Scientist: What is the starting design, and how does it sit? I have an 85-residue minibinder against a response regulatory domain-containing protein from seed plants.

The target sequence, possibly one domain of that protein, is: MADYGDEPHVLAVDDNLVDRKMIEALLKNSSCRVTTAENGMRALEYLGIRDDQPGESSVSATTSKVNLIITDYCMPGMTGFELLKKVKGSSILKEVPVVIVSSENVPTRINKCLAEGAQMFMLKPLKASDVKKLRCHLMNCRT

The starting binder is: GPAEPRHSRADDRYWAKILRLYKNSKAELERLRGDRAGRARVLREVYRRGEALSREIRRAFHPRSARILTRLVMAIVEYLERVYG

A model of the two together, with the target as the first chain:
Amino acid sequence: MADYGDEPHVLAVDDNLVDRKMIEALLKNSSCRVTTAENGMRALEYLGIRDDQPGESSVSATTSKVNLIITDYCMPGMTGFELLKKVKGSSILKEVPVVIVSSENVPTRINKCLAEGAQMFMLKPLKASDVKKLRCHLMNCRT
Amino acid sequence: GPAEPRHSRADDRYWAKILRLYKNSKAELERLRGDRAGRARVLREVYRRGEALSREIRRAFHPRSARILTRLVMAIVEYLERVYG
């Protein structure tokens, strides 16, 4: 049972049950702690996004602290792009990397996500090698 | 670190097998929407294939990884049984 920060904690957001379980298993198999959310609104609730407040940054995040958000792009209600914008608009969470996943390789969409601060854009279906590289990159970016 | 980066090819092959189990089984069950007996037969076969793949995974991976992957396999089987059973 790992209560400490040695394993990165990933929030995985996807409205498709099987895709969500697959990314969860891929991440767990790469030594990540994983929290899943069925949609963008549930993701925001988990993240505790309340805009804005200088000085509230470190609140209550110890067990729910998220080191990486990986989100599907096409979700009903709130898209992964909209979720990205809300995360990057948060003074507390803007430093959390966000990876967008999509079944479509659309260059303008990719460029818009990167311009809004997405760490990466990845195509489905994800492979174990993709996730392991992502974990290595995440650990390498933080000492 | 002592992490071995070369494991990923075998992992990708087994991930492909898991994905094919799901996609092929779902497609077949969709064709059988009006045929309960046909779906029951397919679901039994899906269970058998899931168990066989789980045994392969247990032989191919360290116990921790095997548990993660076999739980995914069985979650797929259970999902298909719930939706199409």
């Amino acid at each position: 049972m790992a209560d400490y920060g040695d394993e990165p904690h990933v929030l995985a957001v996807d409205d498709n049950l099987v895709d969500r379980k697959m990314i969860e298993a891929l991440l767990k198999n790469s030594s990540c702690r994983v929290t899943t959310a069925e949609n963008g609104m549930r993701a925001l609730e988990y993240l505790g996004i309340r805009d804005d407040q200088p000085g509230e940054s470190s609140v209550s995040a110890t067990t729910s602290k998220v080191n990486l958000i990986i989100t599907d792009y096409c979700m009903p209600g709130m898209t992964g792009f909209e979720l990205l914008k809300k995360v990057k608009g948060s003074s507390i969470l803007k430093e959390v990397p966000v990876v967008i996943v999509s079944s479509e390789n659309v260059p303008t969409r990719i460029n818009k996500c990167l311009a809004e601060g997405a760490q990466m854009f990845m195509l489905k279906p994800l492979k174990a090698s993709d996730v392991k590289k992502l974990r290595c990159h995440l650990m390498n970016c933080r000492t | 670190g002592p992490a071995e980066p070369r494991h990923s090819r075998a992992d990708d092959r087994y991930w492909a097998k898991i994905l094919r189990l799901y996609k092929n089984s779902k497609a077949e069950l969709e064709r059988l929407r009006g045929d309960r007996a046909g779906r029951a037969r397919v679901l039994r076969e899906v269970y058998r294939r899931g168990e066989a793949l789980s045994r392969e995974i247990r032989r191919a991976f360290h116990p921790r990884s095997a548990r993660i992957l076999t739980r995914l396999v069985m979650a797929i089987v259970e999902y298909l049984e719930r939706v199409y059973g």

Colleague: Structures and outcomes here are computed rather than measured, with each substitution's effect inferred from the modelled interface.

The binder uses helices 1 and 3. On helix 1, D12 hydrogen-bonds to the backbone of target A128 and S129, W15 lies against target M22, A25 and L26, L19 meets target P125, and Y22 meets target V18. On helix 3, S65 hydrogen-bonds to target N29, while I68, L72, A75 and Y79 line the target's helical stretch from L17 to K28.

Scientist: The first candidate changes the binder's P to E at position 5, on helix 1, where the proline has no lasting target contact. How would you characterise the outcome?

Colleague: Predicted binding improves, and this becomes the running best. E5 makes no lasting contact either, although binder R64 gains a hydrogen bond to the backbone of target K28. Replacing a rigid proline may let the binder settle differently.

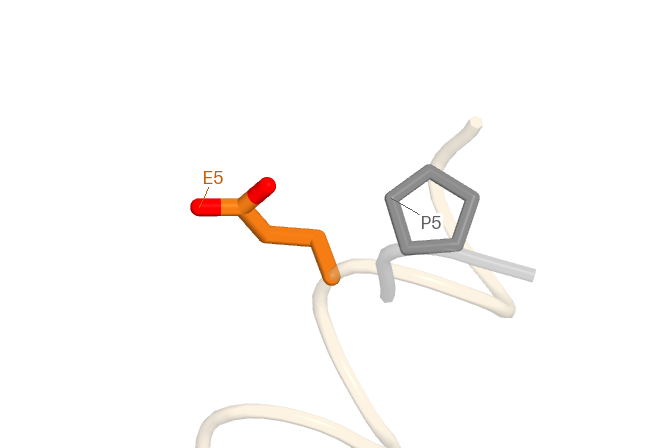
P to E at position 5, with the old binder overlaid on the new pose, the old side chain gray and the new orange; target residues, blue elsewhere, are too distant to appear. Dashes in these pictures mark polar contacts in a single prediction; the text counts only contacts that most of the models share.

Scientist: I only have budget for candidates that improve binding. Does L to W at position 72 qualify? That helix 3 leucine nestles against target K21, M22 and A25.

Colleague: It doesn't; predicted binding falls sharply. The candidate has no reliable placement on the target. Tryptophan is probably too bulky for a spot so close to the target helix.

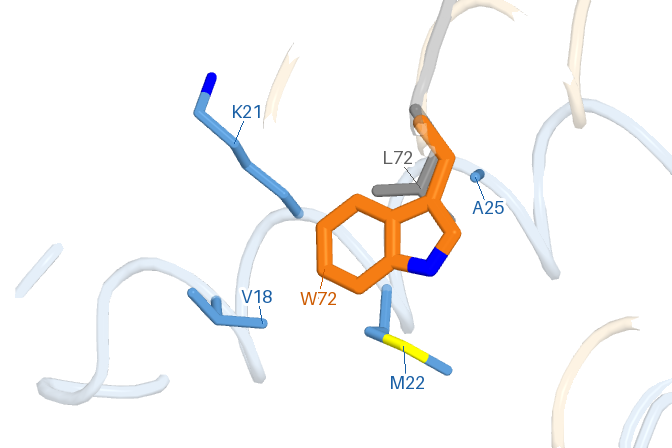
L to W at position 72, overlaid on the earlier pose, with target V18, K21, M22 and A25.

Scientist: Take Y to N at position 22, where the tyrosine rests on target V18. Which binds more tightly, this candidate or the running best?

Colleague: The running best, by prediction. The new contacts are uncertain, but a short, polar asparagine would plausibly cover the nonpolar valine less well.

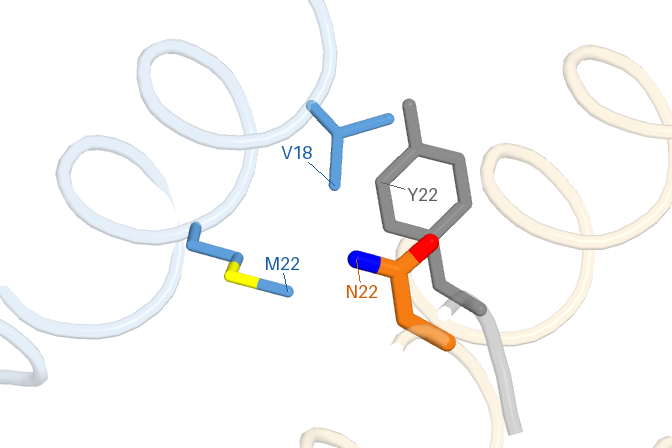
Y to N at position 22, with target V18 and M22.

Scientist: In the running best, binder D12 lies against target K127 and hydrogen-bonds to the backbone of A128 and S129, as well as the S129 side chain. What does D to Q at position 12 do?

Colleague: It impairs predicted binding. Q12 only grazes target S129, and although binder Y22 gains contact with target M22, the hydrogen bonds are gone. A short, negatively charged side chain likely suits the backbone amides at the start of that target helix.

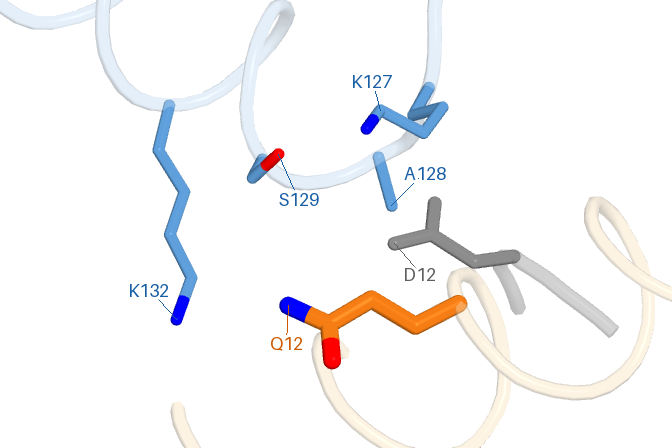
D to Q at position 12, with target K127, A128, S129 and K132.

Scientist: Does Y to F at position 22, the residue against target V18, earn a place in my budget?

Colleague: No, computed binding drops steeply, and no dependable arrangement emerges. Only the hydroxyl is removed, which suggests it matters, but the contact with a valine doesn't explain why.

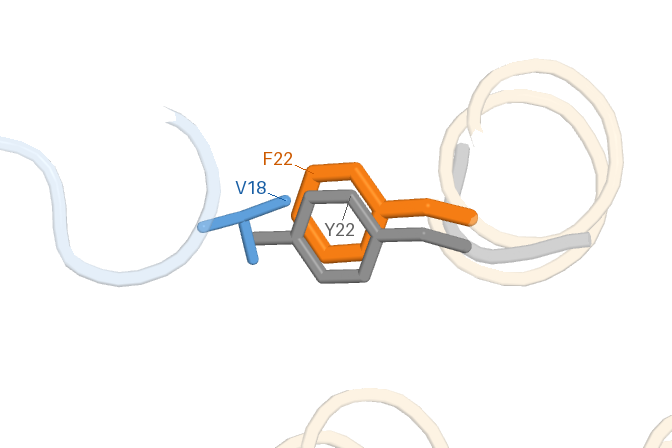
Y to F at position 22, with target V18.

Scientist: Binder W15 now covers target M22 and L26. Which holds more tightly, W to L at position 15 or the running best?

Colleague: Neither; their predictions look equivalent, so the tryptophan stays. L15 covers the same residues, while binder D12 loses its hydrogen bonds to target S129 and binder L19 loses contact with target M22. This nonpolar patch apparently doesn't require an aromatic ring.

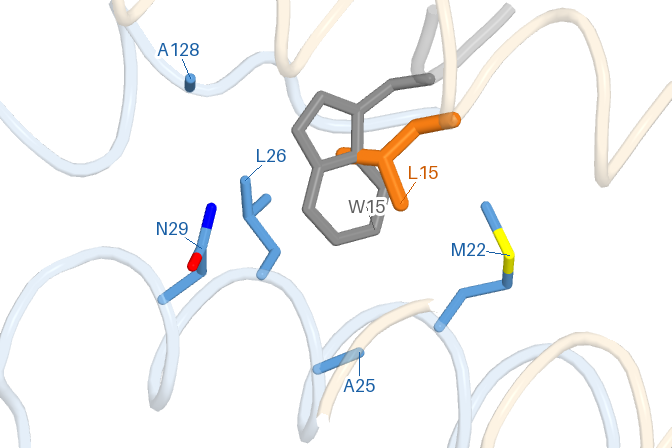
W to L at position 15, with target M22, A25, L26, N29 and A128.

Scientist: How would you describe I to V at position 68? The isoleucine, on helix 3, contacts target A25, K28 and N29.

Colleague: Predicted binding is greatly impaired, with no trustworthy pose. Valine is just one carbon smaller, so the fit may depend on isoleucine's full reach.

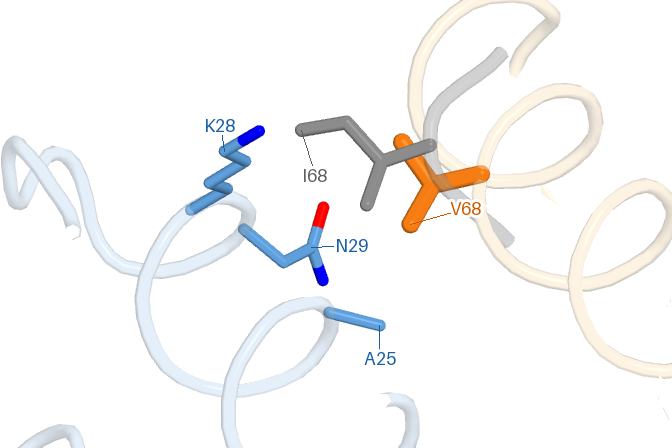
I to V at position 68, with target A25, K28 and N29.

Scientist: Is L to Q at position 72 worth funding? It replaces the leucine against target K21, M22 and A25.

Colleague: It isn't; expected binding goes far down, and the new contacts can't be assigned. Burying a polar amide is probably costly. Together with the tryptophan result, this suggests the site needs both moderate size and nonpolar character.

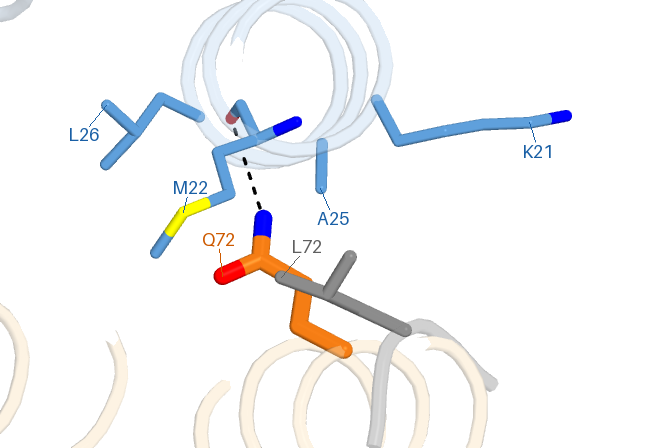
L to Q at position 72, with target K21, M22, A25 and L26.

Scientist: Compare D to Y at position 12 with the running best, whose aspartate engages target K127, A128 and S129. Which is tighter?

Colleague: The running best is predicted to be. The tyrosine candidate has no clear placement. Like glutamine, tyrosine is longer and uncharged, and presumably can't reproduce aspartate's close hydrogen bonding.

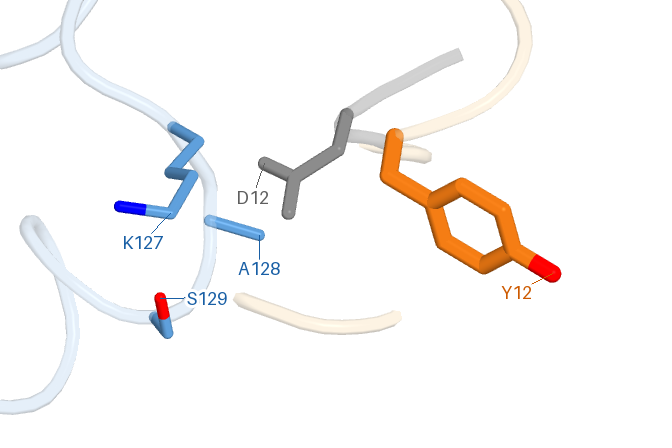
D to Y at position 12, with target K127, A128 and S129.

Scientist: Binder Y79, on helix 3, leans on target L17 and V18. What follows from Y to F at position 79?

Colleague: Predicted binding is essentially unchanged, and the substitution isn't kept. F79 meets the same residues, so the ring seems to do the work here, whereas binder position 22 appears to need its hydroxyl too.

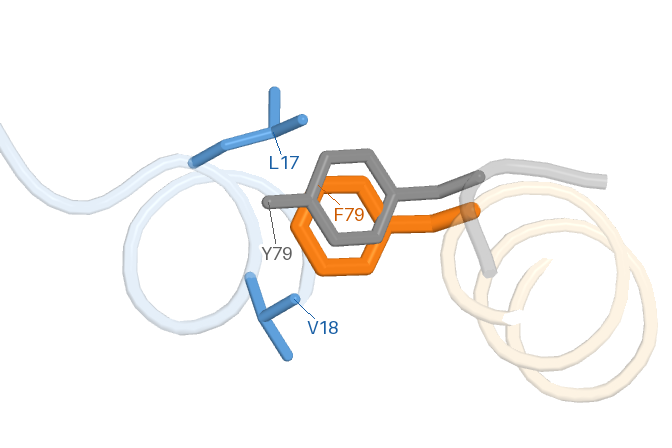
Y to F at position 79, with target L17 and V18.

Scientist: Would I to N at position 18 qualify for the budget? This helix 1 isoleucine has no consistent contact with the target.

Colleague: It wouldn't; modelled binding is much weaker, and the pose is unresolved. Target contacts don't account for that. The isoleucine may support the binder's own helix packing, which a polar residue could disturb.

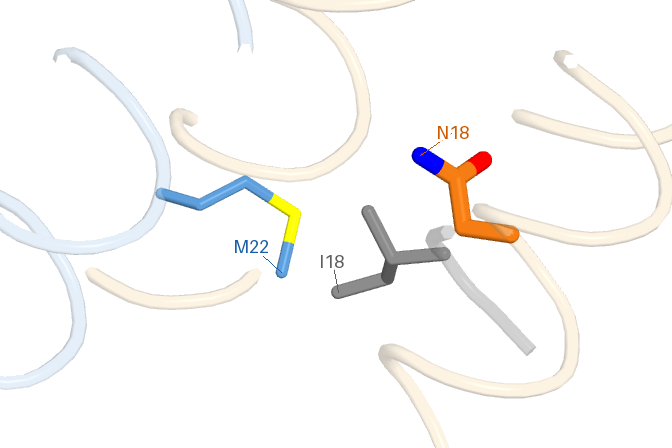
I to N at position 18, overlaid on the earlier pose, with target M22.

Scientist: Between Y to I at position 22 and the running best, with its tyrosine on target V18, which binds better?

Colleague: The prediction favors the running best. The isoleucine candidate can't be placed with confidence. Since asparagine and phenylalanine also fall short, the site may want ring and hydroxyl together, though why phenylalanine fares worst is unclear.

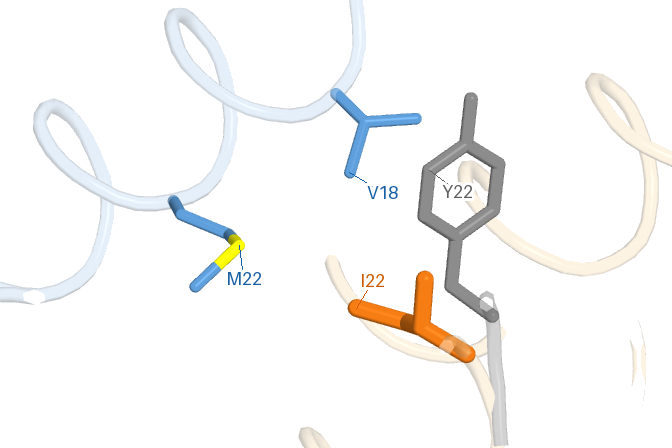
Y to I at position 22, with target V18 and M22.

Scientist: What is the effect of S to G at position 8, where the helix 1 serine just brushes target S129 and K132?

Colleague: Computed binding stays level, so serine remains. G8 keeps only a glancing contact with target K132. The serine side chain probably contributes little at this edge.

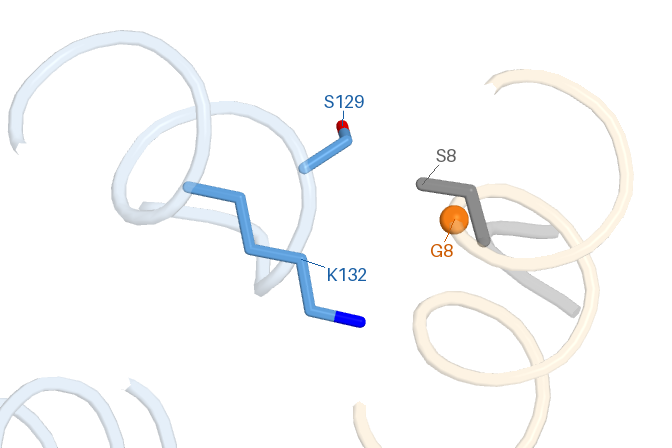
S to G at position 8, with target S129 and K132.

Scientist: Binder D11, on helix 1, forms a salt bridge with target K132. Should I spend on D to S at position 11?

Colleague: No, predicted binding goes down, and there is no dependable pose to inspect. Serine gives up the charge pairing and presumably supplies too little in exchange.

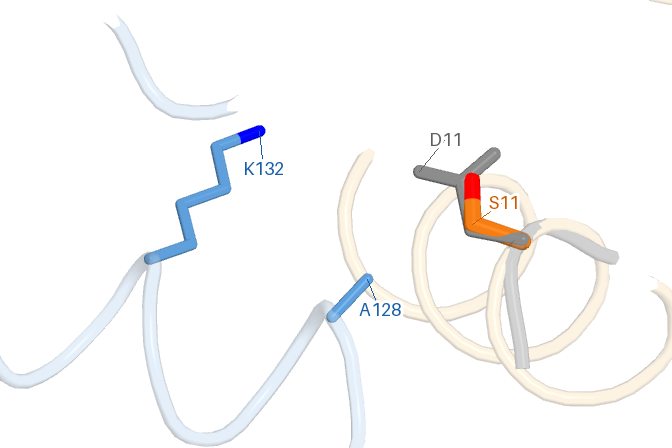
D to S at position 11, with target A128 and K132.

Scientist: Binder I76, on helix 3, only skims target V18. Is I to T at position 76 or the running best the tighter binder?

Colleague: The running best, by a wide predicted margin. The candidate's placement is uncertain, and so light a contact hardly explains the drop. A smaller, more polar threonine might loosen packing within the binder as well as at the interface.

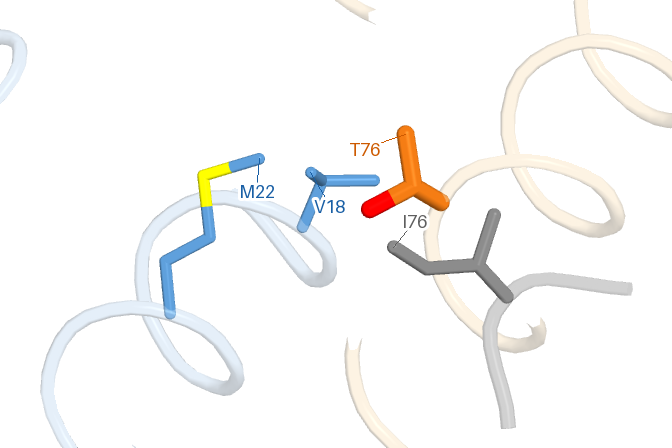
I to T at position 76, with target V18 and M22.

Scientist: Characterise R to M at position 64. That helix 3 arginine hydrogen-bonds to the backbone of target K28.

Colleague: Binding is predicted to weaken, with no well-defined arrangement. Methionine's side chain can't donate a hydrogen bond to a backbone carbonyl, which may account for the loss.

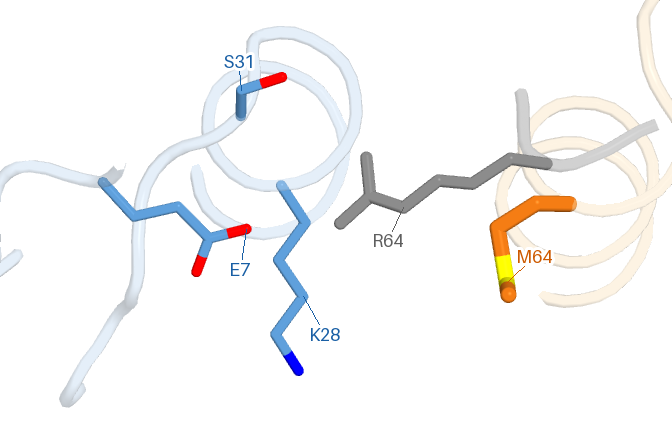
R to M at position 64, with target E7, K28 and S31.

Scientist: Does D to T at position 11 make the budget? Again it replaces the aspartate paired with target K132.

Colleague: It does; predicted binding goes up, and T11 joins E5 in the running best. The threonine hydrogen-bonds to target N29 and sits against target A128. The salt bridge goes, and binder D12 loses its contact with target K127 and its bond to the S129 side chain. Serine also has a hydroxyl, so threonine's extra methyl likely makes the difference, adding nonpolar contact or orienting that hydroxyl.

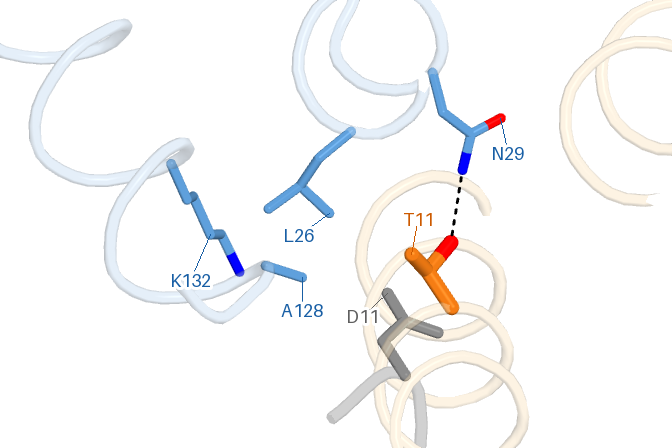
D to T at position 11, with target L26, N29, A128 and K132.

Scientist: In this running best, binder W15 covers target M22 and L26 and hydrogen-bonds to the backbone of target L126. Which is tighter, that design or W to M at position 15?

Colleague: The methionine candidate, by a large predicted margin, so it becomes the running best. M15 still covers target M22 and L26, without the hydrogen bond. Binder E5 gains a salt bridge with target K132, and binder D12 settles against target K127 and A128.

A flexible, unbranched side chain may fit this patch in a way that seats helix 1 better. Smaller size alone seems insufficient, since leucine gives no gain, though that candidate has D11 rather than T11.

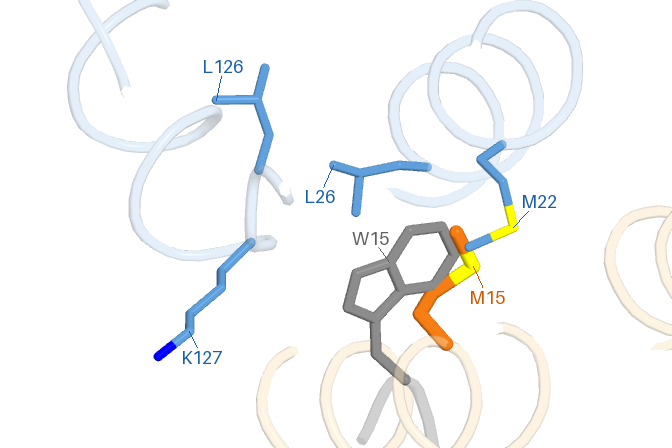
W to M at position 15, with target M22, L26, L126 and K127.

Scientist: How does R to E at position 82 come out? The arginine, on helix 3, has only a faint contact with target L17.

Colleague: Expected binding is about the same, so arginine stays. E82 has no persistent target contact, and this position is probably too peripheral for the charge reversal to matter.

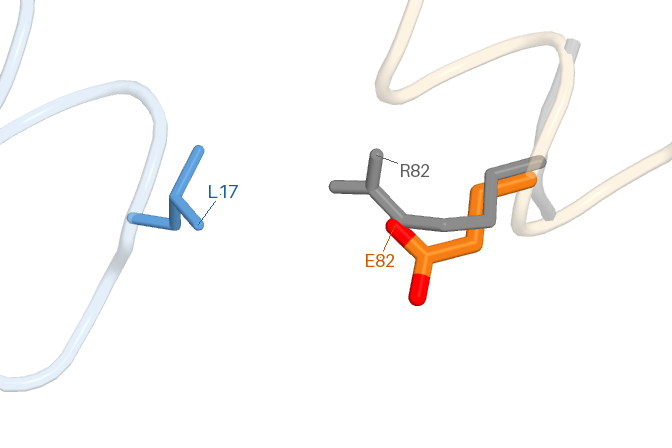
R to E at position 82, with target L17.

Scientist: Which design ranks highest overall?

Colleague: The one combining P to E at position 5, D to T at position 11 and W to M at position 15. Its predicted binding is far better than the starting design's, and its interface is modelled with confidence.

Its sequence is: GPAEERHSRATDRYMAKILRLYKNSKAELERLRGDRAGRARVLREVYRRGEALSREIRRAFHPRSARILTRLVMAIVEYLERVYG

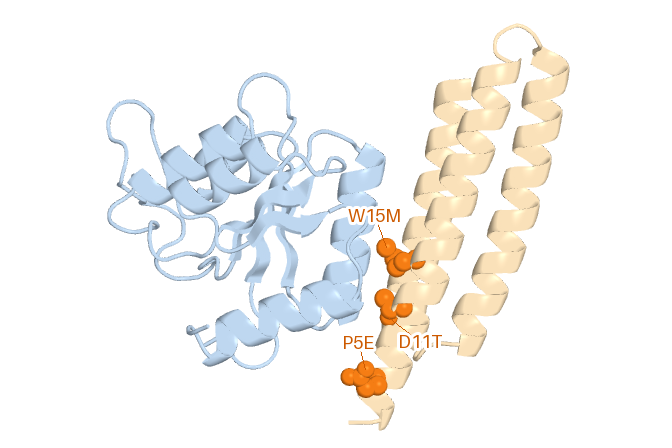
The whole final complex, with the target pale blue, the binder pale orange and the side chains that differ from the start as orange spheres.

Scientist: So what does this target want from a binder?

Colleague: The predictions favor closely fitted nonpolar side chains along the target helix that carries V18, M22, A25 and L26. On the binder, that means methionine at 15, isoleucine at 68 and 76, and leucine at 72, with L19 and A75 adding contact. Position 22 prefers tyrosine, while 79 accepts either tyrosine or phenylalanine.

Around that core, they favor well-placed polar groups: binder D12 at the backbone of target A128, binder T11 at target N29, and binder E5 within reach of target K132. Binder H7 and S65 also hydrogen-bond to target N29, though no candidate tests them. Arginine is preferred to methionine at binder position 64, even though its hydrogen bond isn't among the final contacts.

The binder changes to avoid are a bulky or polar residue at 72, a shorter one at 68, longer neutral ones at 12, serine at 11, and polar replacements for I18 or I76, which seem to matter more than their target contacts suggest. The substitutions at peripheral positions 8 and 82 make little predicted difference.